# Variants of a minibinder against a PPC domain-containing protein

The target, a PPC domain-containing protein: MRTYTTNQYGRTVIIHLGKGEKLLESLTEEIKRLHLKNGILLSAIGSLRKASLHVITSTDDWPVNQFITVEKPIELGAAQGLIINGEPHFHLVISEENSLYAGHMEPGCEVQYLAEFAILELLDVDLTRKTDTFGISYIDTL

The starting minibinder: GLERALIELEDAAEQFADEIAAYLFVLKAAGGNLTEGEKAYFSFYLKKKFDNFVDALENYLEEYRKAQ

All structures and outcomes described here were computed predictions, not laboratory measurements.

1. The first step put methionine in place of Phe44, on the binder's second helix, and predicted binding was reduced. Both side chains lay against the target's Leu24, Glu25, Thr28 and Pro107, so the contacts alone did not explain the loss. A rigid, flat ring may have filled this patch better than a flexible chain. The starting design remained the current lead.

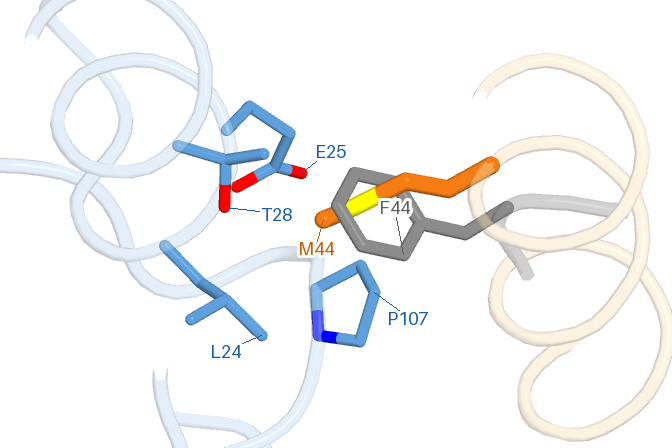
Methionine (orange) in place of the binder's Phe44 (gray), with target residues Leu24, Glu25, Thr28 and Pro107 in blue. Here and below, any dashes link polar atoms that lie close in one sampled model; the discussion ignores those that don't recur across predictions.

2. With phenylalanine in place of Lys48, one turn along the same helix, the design was predicted to bind more tightly. Lysine had rested on the target's Thr28 and Glu87, forming a salt bridge with the latter. Phenylalanine kept both neighbours without the charge pairing, which suggested that covering their nonpolar atoms was worth more than the bridge. This variant became the current lead.

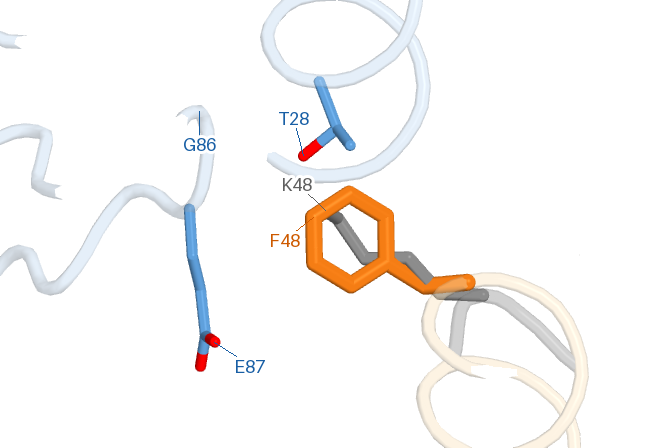
Phenylalanine in place of Lys48, with the target's Thr28, Gly86 and Glu87.

3. Asparagine in place of Gln15, on the binder's first helix, left predicted binding essentially unchanged. Glutamine had made a hydrogen bond to the target's Thr128, whereas asparagine, one carbon shorter, only grazed Thr128 and Arg129. That bond apparently contributed little. The current lead kept Gln15.

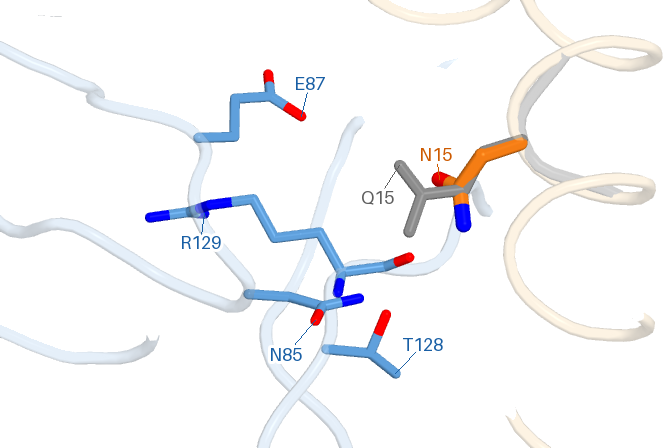
Asparagine in place of Gln15, with the target's Asn85, Glu87, Thr128 and Arg129.

4. Next came methionine in place of Ala40, on the second helix, which made no real difference to predicted binding. Alanine had just reached the target's Pro107, and the longer methionine merely brushed that loop at Pro107 and Gly108. The added bulk seemed to find nothing to settle into, and it was not carried forward.

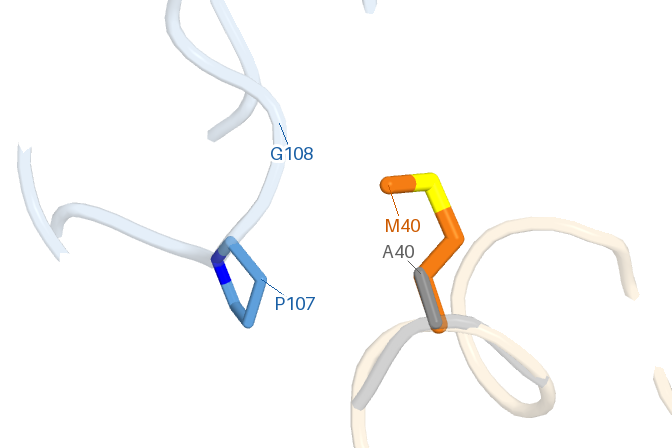
Methionine in place of Ala40, with the target's Pro107 and Gly108.

5. Arginine in place of the binder's Phe48 gave a design expected to be a weaker binder. Arginine still lay against the target's Thr28 and Glu87, and it added a salt bridge to Glu87 and a hydrogen bond to the backbone of Gly86. A charged group must shed water to enter an interface, and these bonds may not have repaid that cost. Phe48 stayed.

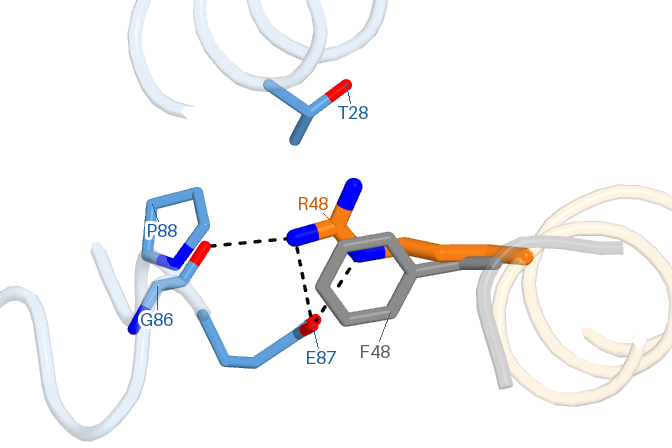
Arginine in place of Phe48, with the target's Thr28, Gly86, Glu87 and Pro88.

6. Histidine in place of Tyr41, on the second helix, improved predicted binding. In the current lead, tyrosine had leaned on the target's Phe67, a strand residue. Histidine preserved that contact while also meeting the target's Glu106, in a loop, and forming a hydrogen bond to it. The smaller ring probably held a nitrogen at a suitable distance from this glutamate. The mutation joined Phe48 in the current lead.

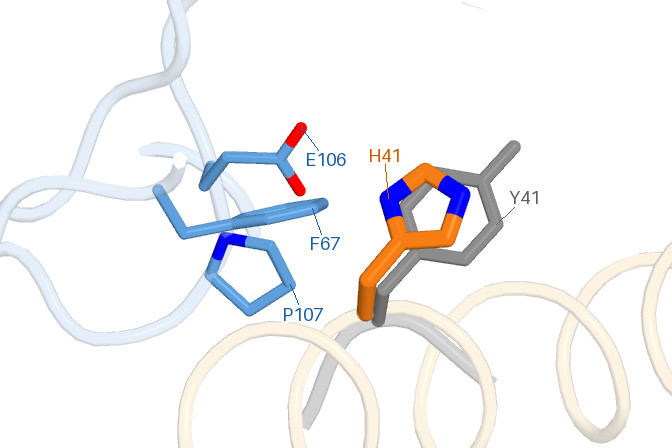
Histidine in place of Tyr41, with the target's Phe67, Glu106 and Pro107.

7. With alanine in place of Ile7, on the first helix, predicted binding stayed about the same. Isoleucine had made a hydrophobic contact with Leu142 at the end of the target chain, while alanine had no consistent partner. The contact therefore appeared dispensable, although the current lead retained Ile7.

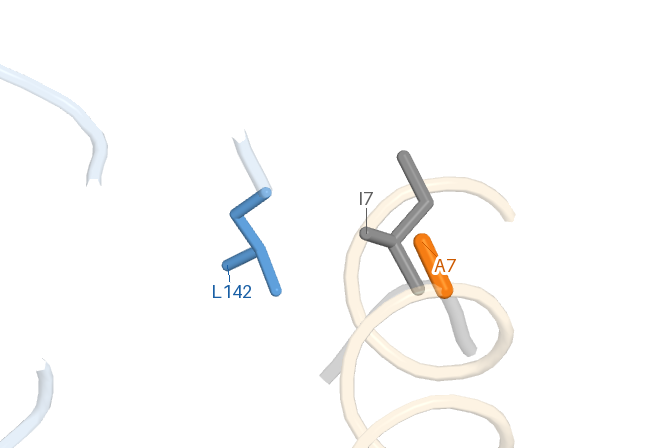
Alanine in place of Ile7, with the target's Leu142.

8. This step tried tryptophan in place of Tyr45, on the second helix, and the design was expected to bind about as well as before. Tyrosine had skimmed the target's Leu24, Glu87, Pro88, His104 and Glu106. The larger indole ring sat more firmly on Leu24 and Glu87, and the contacts did not show why this brought no gain. Tyr45 was kept.

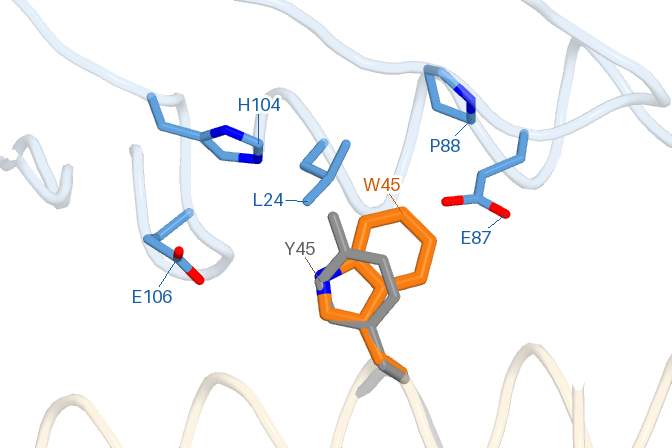
Tryptophan in place of Tyr45, with the target's Leu24, Glu87, Pro88, His104 and Glu106.

9. Leucine in place of the binder's Phe48 left predicted binding effectively unchanged. It covered the target's Thr28 and Glu87, as phenylalanine had. Since lysine and arginine had both fared worse than phenylalanine, the likely preference was for a sizeable nonpolar side chain, aromatic or not. The current lead continued with Phe48.

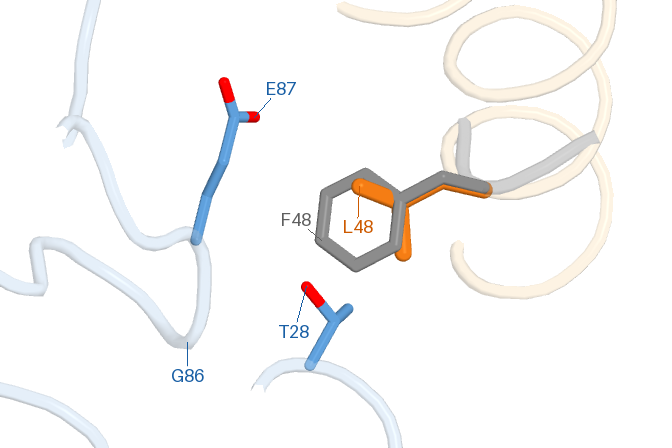
Leucine in place of Phe48, with the target's Thr28, Gly86 and Glu87.

10. A design with asparagine in place of Asp18, on the first helix, was predicted to bind much like the current lead. Aspartate had rested against the target's Thr131, and asparagine formed a hydrogen bond with it. The two are similar in size and either can pair with threonine, so the charge probably mattered little. Asp18 remained.

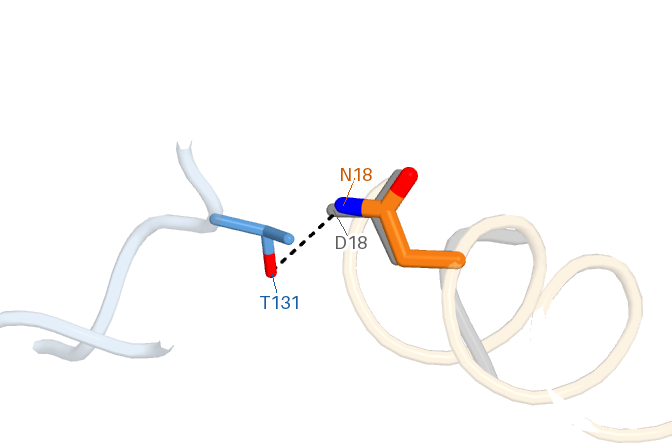
Asparagine in place of Asp18, with the target's Thr131.

11. Arginine in place of Phe25, farther along the first helix, produced what was expected to be a stronger binder. Phenylalanine had made no lasting contact with the target, but arginine reached Trp62 in a target loop. A positive guanidinium group can interact favorably with an indole ring, a plausible source of the gain. The binder's Tyr45 also settled onto the target's Leu24, which may have helped. Arg25 was carried forward with His41 and Phe48.

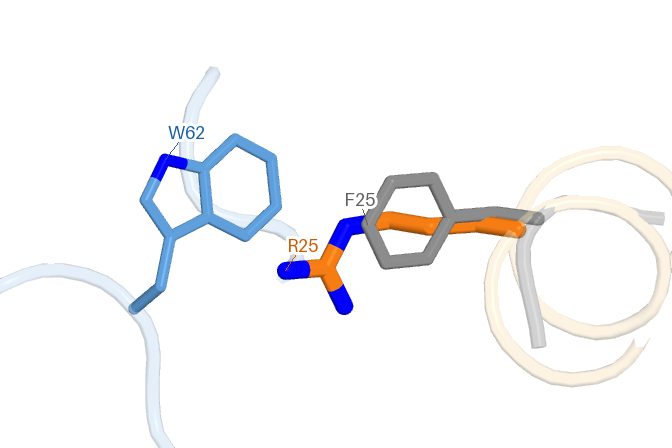
Arginine in place of Phe25, with the target's Trp62.

12. With asparagine in place of Glu38, on the second helix, predicted binding held steady. Both side chains lay against the target's Phe67, suggesting that this contact needed neither the length nor the negative charge of glutamate. The mutation was not adopted.

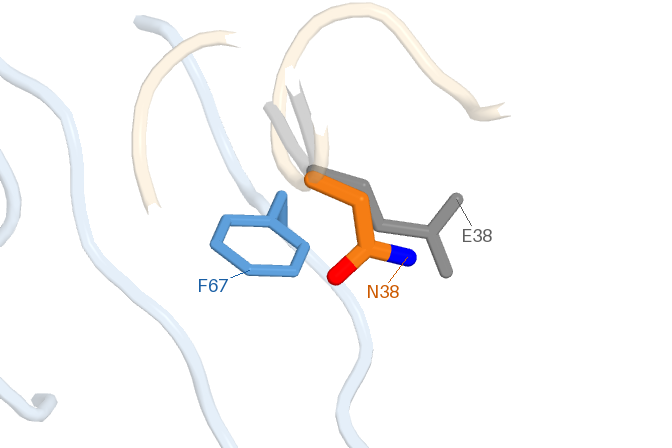
Asparagine in place of Glu38, with the target's Phe67.

13. Glutamate in place of the binder's Gln15 had no appreciable effect on predicted binding. The hydrogen bond to the target's Thr128 survived, but the new negative charge sat near the target's Glu87. Any repulsion between the acids was apparently small or offset. The current lead kept its glutamine.

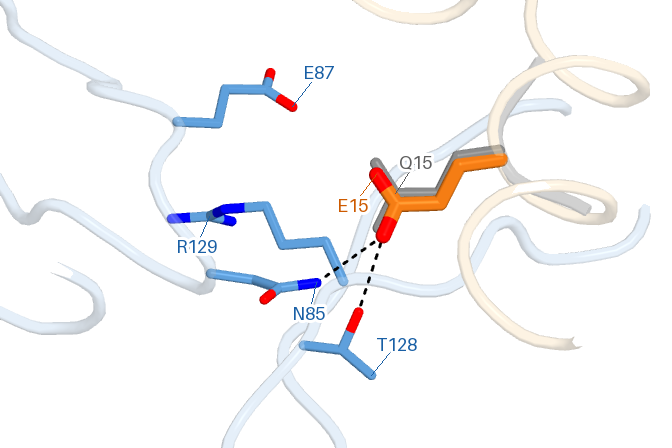
Glutamate in place of Gln15, with the target's Asn85, Glu87, Thr128 and Arg129.

14. Tyrosine in place of the binder's His41 restored the starting residue, and the design was predicted to bind more weakly. Tyrosine touched both Phe67 and Glu106 on the target but lacked histidine's hydrogen bond to Glu106. This agreed with step 6 and pointed to that bond, more than simple contact, as histidine's likely advantage. His41 stayed.

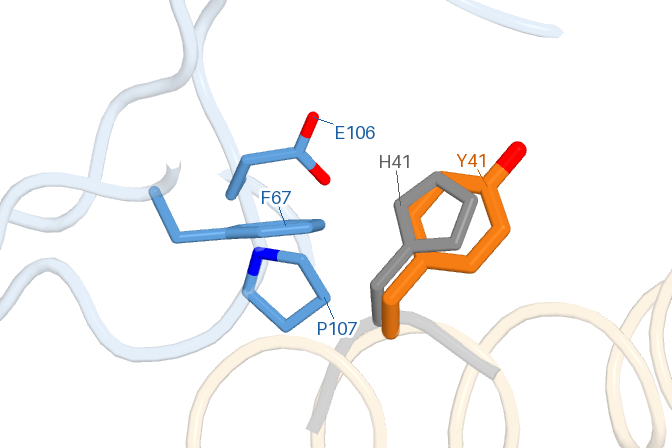
Tyrosine in place of His41, with the target's Phe67, Glu106 and Pro107.

15. Phenylalanine in place of Asp11, on the first helix, reduced predicted binding. Aspartate had nestled against the target's Thr128 and Leu142 while forming hydrogen bonds to Asn85 and Thr128. The ring preserved the packing and extended it to the target's Lys130, but the hydrogen bonds were lost. Extra nonpolar contact seemed a poor exchange at this polar site, and Asp11 was retained.

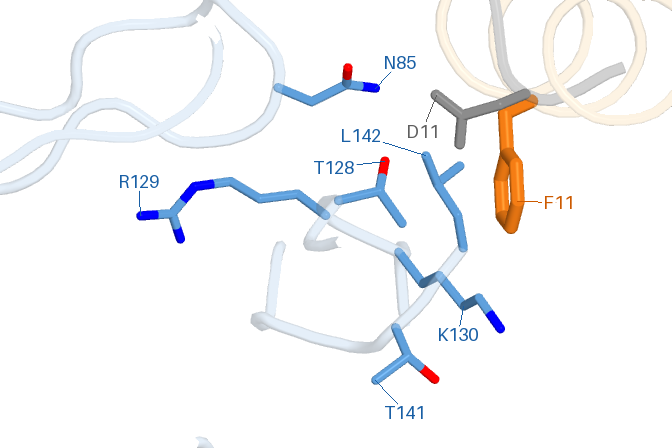
Phenylalanine in place of Asp11, with target residues including Asn85, Thr128, Lys130 and Leu142.

16. With tyrosine in place of the binder's Glu38, predicted binding was about unchanged. Tyrosine met the target's Phe67, as glutamate and asparagine had, and bringing two aromatic rings together offered no evident benefit. The position appeared tolerant of quite different side chains, and Glu38 was kept.

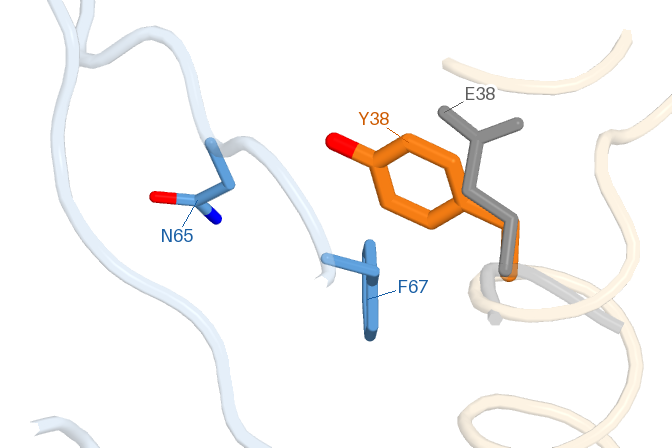
Tyrosine in place of Glu38, with the target's Asn65 and Phe67.

The best design overall was the current lead from step 11, with arginine in place of Phe25, histidine in place of Tyr41 and phenylalanine in place of Lys48. It was predicted to bind far more tightly than the starting design, and its interface was modelled with confidence.

Its sequence: GLERALIELEDAAEQFADEIAAYLRVLKAAGGNLTEGEKAHFSFYLKFKFDNFVDALENYLEEYRKAQ

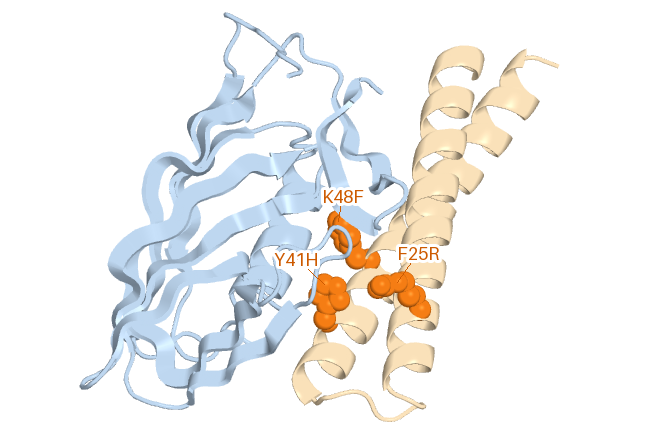
The whole final complex, with the target in pale blue, the binder in pale orange and the side chains that differ from the start as orange spheres.

Against this target, the predictions favored a binder whose second helix offered nonpolar bulk around the target's Thr28: phenylalanine at position 44, and phenylalanine or leucine at 48. At binder position 41 they favored histidine, which combined contact with the target's Phe67 and a hydrogen bond to Glu106. On the first helix, they favored aspartate at 11, bonded to the target's Asn85 and Thr128, and arginine at 25, against the target's Trp62.

Binder positions 7, 15, 18, 38, 40 and 45 tolerated the mutations tried. The final model also had salt bridges from the binder's Arg4, Lys49 and Asp55 to the target's Asp126, Glu87 and Lys32, respectively, but no step tested their value. The predictions argued against giving the binder lysine or arginine at 48, despite the available salt bridge, and against methionine at 44, tyrosine at 41, and phenylalanine at 11 or 25.